Edits to a minibinder against a DUF3299 domain-containing protein

The starting design was a 79-residue, four-helix minibinder modelled against a DUF3299 domain-containing protein from Pseudomonadota. All structures and outcomes here were predicted by computer, and none was measured in an experiment.

Target sequence: MKVAATLIAFLVAASAAQAQLSPPVPAGSGPGVHSPDSPFAPLPQRGDVVPWSTLTAVKTRVEKNKVLPQFQPEQLALNQKPQRIQGFMMPLEPGEKQSHFLLSSVPLTCGFCTPGGPESMVEVRTKTPVRYTLEPVVVEGRFATLADDPYGLYYRVTEAVPVK

Starting sequence: SVEEEIREVIKELSEEERRILREFIKRAKRYRDYYYDRYGDYGPKIFPAILRVMSTQEILKYKSKNLRKLFRLILKLLD

Folding the sequences together gives this model.
Amino acid sequence: MKVAATLIAFLVAASAAQAQLSPPVPAGSGPGVHSPDSPFAPLPQRGDVVPWSTLTAVKTRVEKNKVLPQFQPEQLALNQKPQRIQGFMMPLEPGEKQSHFLLSSVPLTCGFCTPGGPESMVEVRTKTPVRYTLEPVVVEGRFATLADDPYGLYYRVTEAVPVK
Amino acid sequence: SVEEEIREVIKELSEEERRILREFIKRAKRYRDYYYDRYGDYGPKIFPAILRVMSTQEILKYKSKNLRKLFRLILKLLD
Repeated sequence: MKVAATLIAFLVAASAAQAQLSPPVPAGSGPGVHSPDSPFAPLPQRGDVVPWSTLTAVKTRVEKNKVLPQFQPEQLALNQKPQRIQGFMMPLEPGEKQSHFLLSSVPLTCGFCTPGGPESMVEVRTKTPVRYTLEPVVVEGRFATLADDPYGLYYRVTEAVPVK
Repeated sequence: SVEEEIREVIKELSEEERRILREFIKRAKRYRDYYYDRYGDYGPKIFPAILRVMSTQEILKYKSKNLRKLFRLILKLLD
């Protein structure tokens, strides 16, 4: 079956984690763009959450042929402190209650939107599970900048609880 | 094997379910190309997580037993 062969070949290639090095790309070059044609409204402005503009302002540096985040004072000021993050849920495991997911400024289910990179994502590990929803959520937890995460992430919030 | 189970489930898909799978593959390839092109060595590291999110979203979206089984097998292959 041609579709089965295509799918399996694609998944095997993706699972192999073959690092084919590209030229370094500066941070902030692709924070994601929310399309006006999207069925998802843009994130509301809230004074009680960390702005995505703060998180996407991170710079990059090249070290031993690796592109690593170079955190600026505004990201470092958030580190190891309670922070509120607003975003769209990117579930990592099936189920209505989510304890481990990513938050992003732009939903991945939006076919009209440009996906963002690690500067526009926050990994969340909850203390209290969050019900899966297509609407934006706010979580509060201990924020961390990740200098060289083995999975490519820049930001994490742990012991997170839903806020509203 | 997980690969053989995937082949067997695909045989059981309706034409509409096959269309859904083809659209998933197209979208996944577009995101792979985006991440591999823009993020150097981070692209291959983060893309498996992106693909896991996409697969999970299909499971949460559809009630079809065959589609949900397929996407659970995809998640298993990505582990």

All four binder helices touched the target's hydrophobic N-terminal segment. Helix 2 also lay along the loop around target P115, where binder Y34 and Y35 made backbone hydrogen bonds, and helix 3 covered target M90 to P94. Each design was compared with the parent sequence, the best one up to that point. Below, residues belong to the binder unless marked as the target's.

1. With R30Y+Y31L in helix 2, the predicted effect was positive. R30 had grazed target G111, and Y30 instead grazed target P115. L31 kept the tyrosine's packing on target P115 but lost its contact and backbone hydrogen bond with target L108. Nonpolar surface may suit this proline, although the contacts did not clearly explain the gain. Both edits were carried forward.

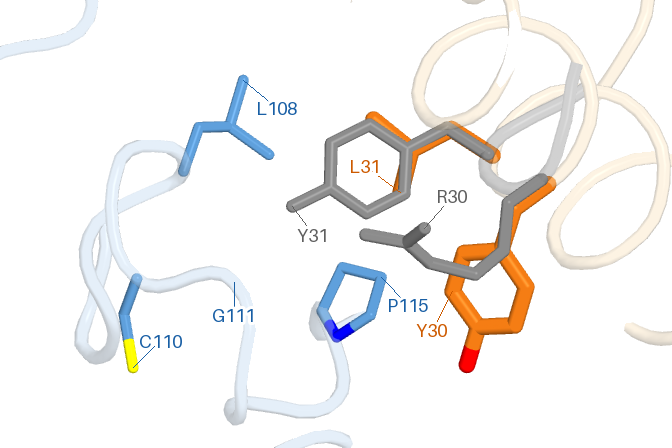
R30Y+Y31L near target L108, G111 and P115, with old side chains in gray, new ones in orange and target residues in blue. Throughout, dashed lines are the polar contacts of just the one model drawn; the description keeps to bonds found in a majority of the models.

2. T56L+I74Y ranked far lower, and the parent sequence was kept. T56 in helix 3 had rested on target P91 and E93, and I74 in helix 4 on target L7 and L11. The variant could not be placed reliably on the target. Either larger side chain might have crowded its site.

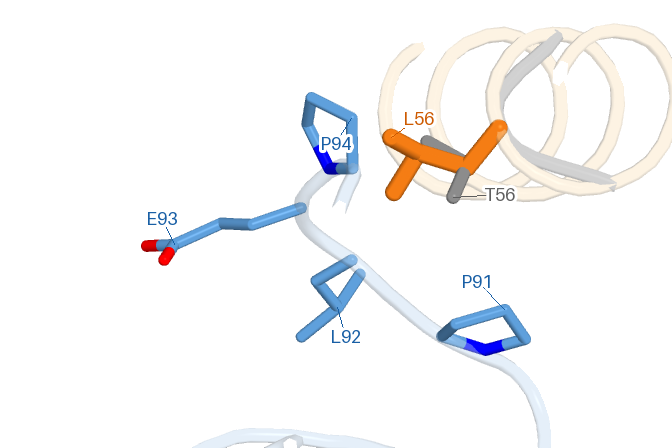
T56L beside target P91 to P94, with the variant overlaid on the parent's pose.

3. T56V alone gave a better predicted binder and entered the parent sequence. Valine retained the contacts with target P91 and E93 and added target P94. It resembles threonine in size but has a methyl in place of the hydroxyl, which probably suited a site flanked by proline rings.

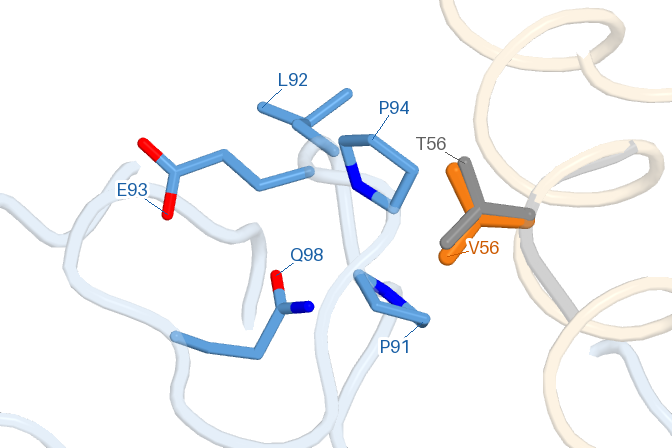
T56V beside target P91, L92, E93 and P94.

4. K45A+L51K in helix 3 was predicted to impair binding severely and was discarded. K45 had lain against target Y151, and L51 against target F10. No dependable binding arrangement emerged for the variant. Shortening one side chain and putting a charge against a hydrophobic surface were both plausible causes.

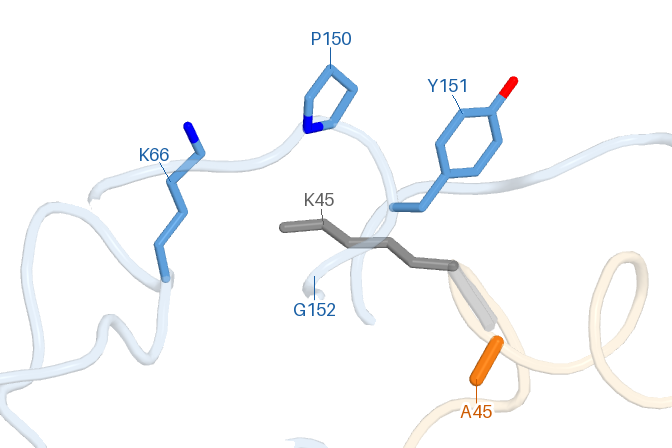
K45A near target K66, P150 and Y151, with the variant overlaid on the parent's pose.

5. Predicted affinity was higher with E3L+I6M+Y42K, which became the parent sequence. In helix 1, residue 3 moved from target I8 to target A9, while M6 stayed on target I8. In the loop after helix 2, K42 gave up the tyrosine's contact with target P118, kept target G152 and hydrogen-bonded to the backbone of target V67. The binder shifted, bringing I25 onto target A4 and I8. Both the hydrogen bond and the more hydrophobic helix 1 may have contributed.

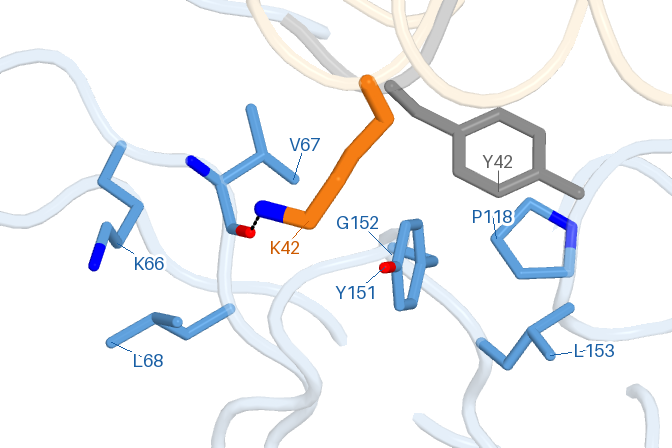
Y42K among target V67, P118 and G152.

6. P48E left the ranking essentially unchanged and was not adopted. Neither proline nor glutamate at this helix 3 position made a lasting target contact, which may explain the tolerance. Helix 1 nevertheless slid toward target L7 and F10, suggesting that its placement was loosely defined.

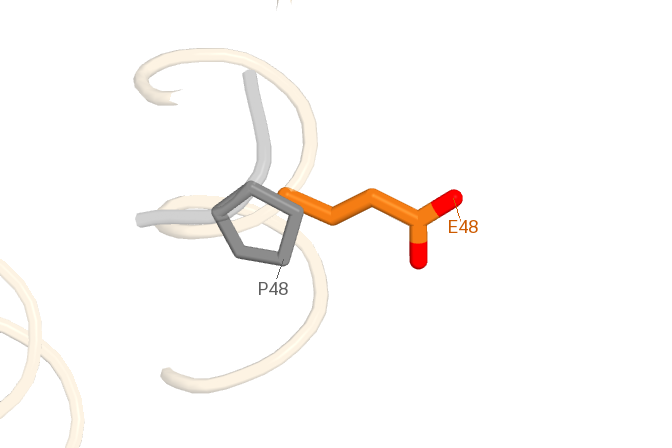
P48E, with no target residue near enough to be shown.

7. K45V+R72A+L77F was a poorer predicted binder and was set aside. V45 still met target Y151, F77 still met target V12, and A72 lost the arginine's faint contact with target P94. Elsewhere, K42 lost its hydrogen bond to target V67 and L51 left target V12. These indirect losses might have mattered, but could not be traced to one edit.

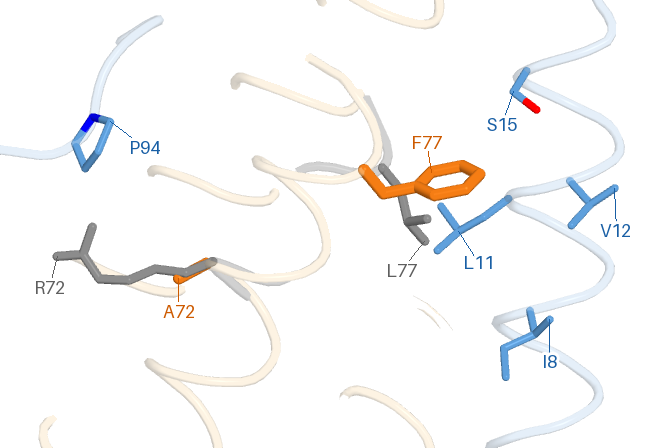
R72A and L77F near target L11, V12 and P94.

8. The predicted effect of Y36G+R52M was strongly negative, so the parent sequence stood. Y36 had only brushed target S15 and Q18, and glycine made no consistent contact. R52 had packed against target L92, whereas methionine merely skimmed that residue and target P91. The binder also shifted. Glycine's flexibility may have destabilized helix 2, compounding the looser fit of helix 3.

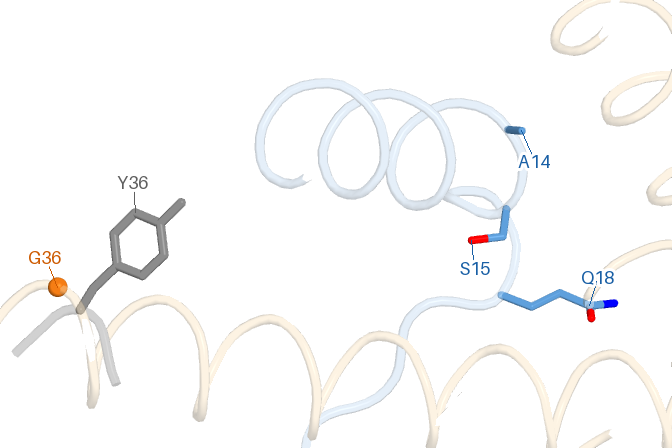
Y36G near target A14, S15 and Q18.

9. R18E+L21Y+L60P ranked much lower and was dropped. In helix 2, E18 exchanged target M1 for a backbone hydrogen bond with target K2, and Y21 packed on target V3 where leucine had made only light contacts. However, P60 lost the leucine's contact with target Y132, and I25 and R32 lost packing on the target's N-terminal segment. Proline lacks a backbone NH and may have distorted helix 3, though its effect was not isolated.

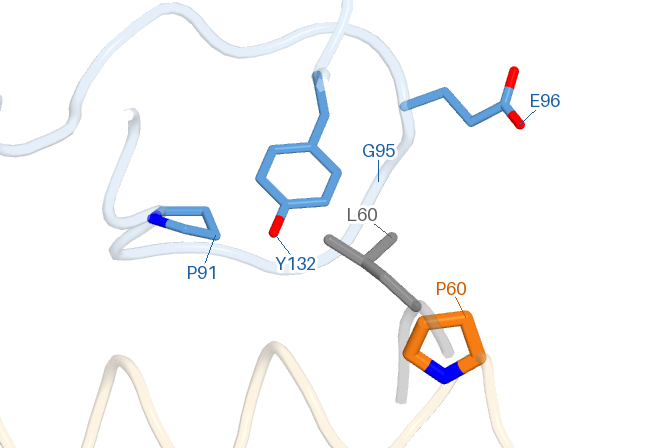
L60P near target P91, G95 and Y132.

10. For L31I+P44M+L77G, predicted affinity was lower, and the parent sequence was retained. L31 had packed on target P115, but isoleucine only grazed it and target L108. Residue 44 remained marginal, and G77 lost the leucine's hold on target V12 as the binder shifted. Isoleucine's branching near the backbone and glycine's lack of a side chain could each have loosened the fit.

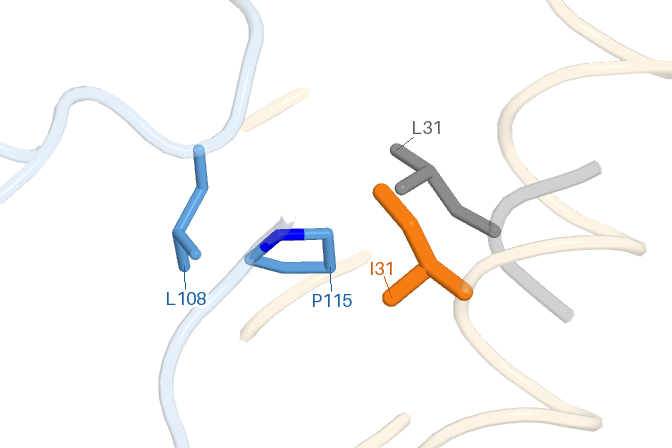
L31I beside target L108 and P115.

11. R27K+R32A+Q57N was a far poorer predicted binder and was not kept. R27 in helix 2 had hydrogen-bonded to the backbone of target L108, C110 and G111, and lysine missed the last of these. A32 lost packing on target F10 and L11. N57 in helix 3 kept target T109 but lost target P91 and the hydrogen bond to target Y132. Each replacement was shorter, so reduced reach was a likely cause.

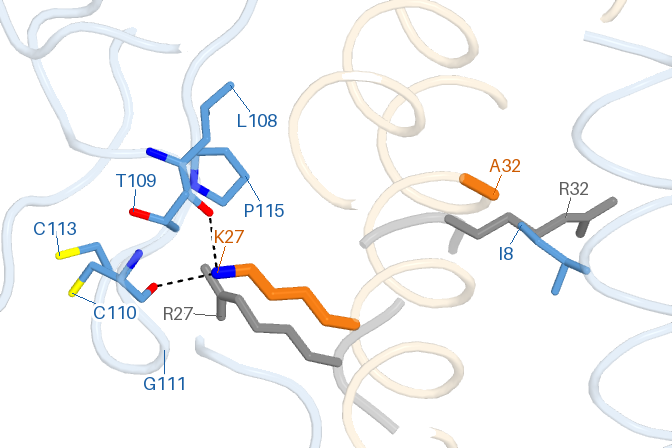
R27K and R32A near target I8, L108, C110 and G111.

12. R38K was predicted to impair binding, leaving the parent sequence in place. Near the end of helix 2, arginine had lightly touched target V25, whereas lysine found no regular partner, and helix 1 moved along the target. Charge was conserved, so arginine's length or flat guanidinium group may have mattered, but so faint a contact explained little.

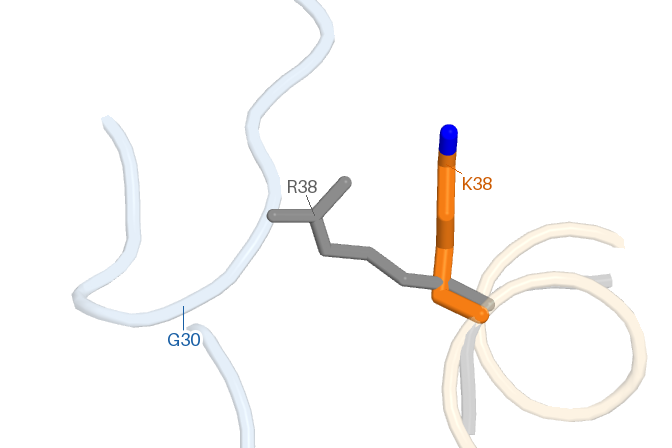
R38K near target G30.

13. L3V+L51D+L78E ranked far below the parent sequence and was discarded. L51 had packed on target L11 and V12, and L78 in helix 4 on target V12. The acidic replacements lost these contacts, while residue 3 moved from target A9 to target F10 in a shifted pose. Carboxylates are costly to bury against nonpolar side chains, and the result agreed with design 4, which also placed a charge at position 51.

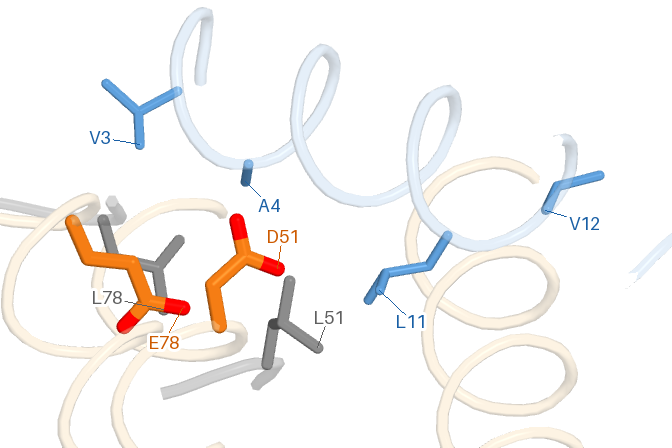
L51D and L78E near target V3, A4, L11 and V12.

14. With I10L+K29I, the predicted effect was negative, and neither edit was retained. I10 in helix 1 had sat against target A4 and A5, but leucine made no persistent contact. In helix 2, I29 scarcely reached target L11, on which lysine had packed. The binder shifted, and new contacts at R38 and K42 apparently did not compensate. Shape and reach seemed to matter more here than hydrophobicity alone.

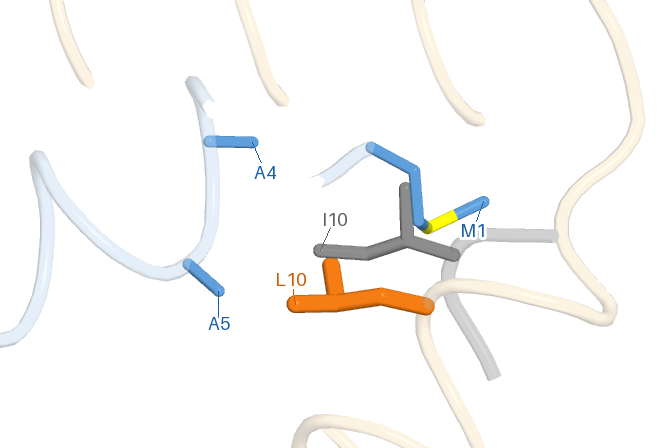
I10L near target M1, A4 and A5.

15. I46F+A49L+L77F was predicted to improve binding and was carried forward. In helix 3, F46 kept target P118 and added target M121. A49 had hardly touched target L92, whereas leucine reached target Y151 and L153. F77 stayed on target V12, and Y39 traded its hydrogen bond with target G117 for one with target V67. The larger helix 3 side chains probably filled spare hydrophobic space. L77F had also appeared in the lower-ranked design 7, so its own contribution remained uncertain.

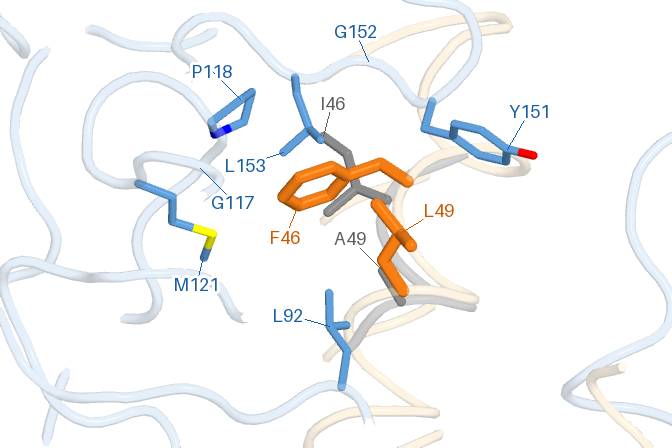
I46F and A49L among target P118, M121, Y151 and L153.

Design 15 was the best overall. It combined E3L+I6M+R30Y+Y31L+Y42K+I46F+A49L+T56V+L77F, ranked far higher than the start and had a confidently predicted interface. In this model, K42 formed a salt bridge with target D148.

Final sequence: SVLEEMREVIKELSEEERRILREFIKRAKYLRDYYYDRYGDKGPKFFPLILRVMSVQEILKYKSKNLRKLFRLILKFLD

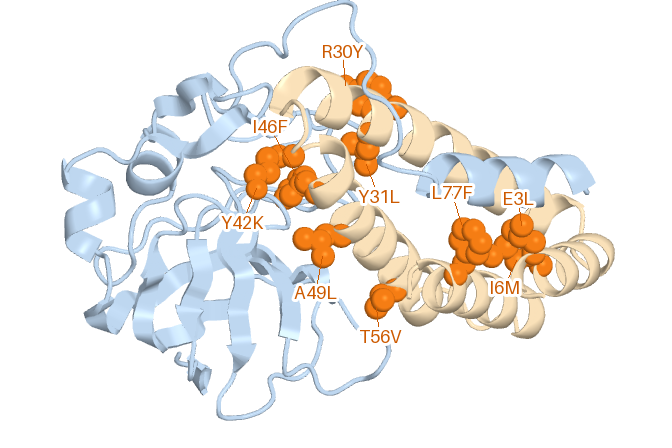
The final complex, with the target in pale blue, the binder in pale orange and side chains that differ from the start as orange spheres.

Overall, the predictions favored a nonpolar face on helix 3: large side chains at 46 and 49 against target P118, M121, Y151 and L153, I50 and V53 against target L108, compact valine at 56 beside target P91 and P94, and leucine at 60 against target Y132. Around target P115, they favored Y30 and L31, alongside backbone hydrogen bonds from R27, Y34 and Y35. The best design also had lysine at 42 for polar contacts, arginine at 38, and I10, K29, R32 and F77 against the target's N-terminal segment. The predictions disfavored designs with charges at 51 or 78, glycine or proline introduced into helices, or shorter side chains at 27, 32, 45 and 57. Only the preferences for valine over threonine at 56 and arginine over lysine at 38 rested on single edits, and the others were inferred from combinations.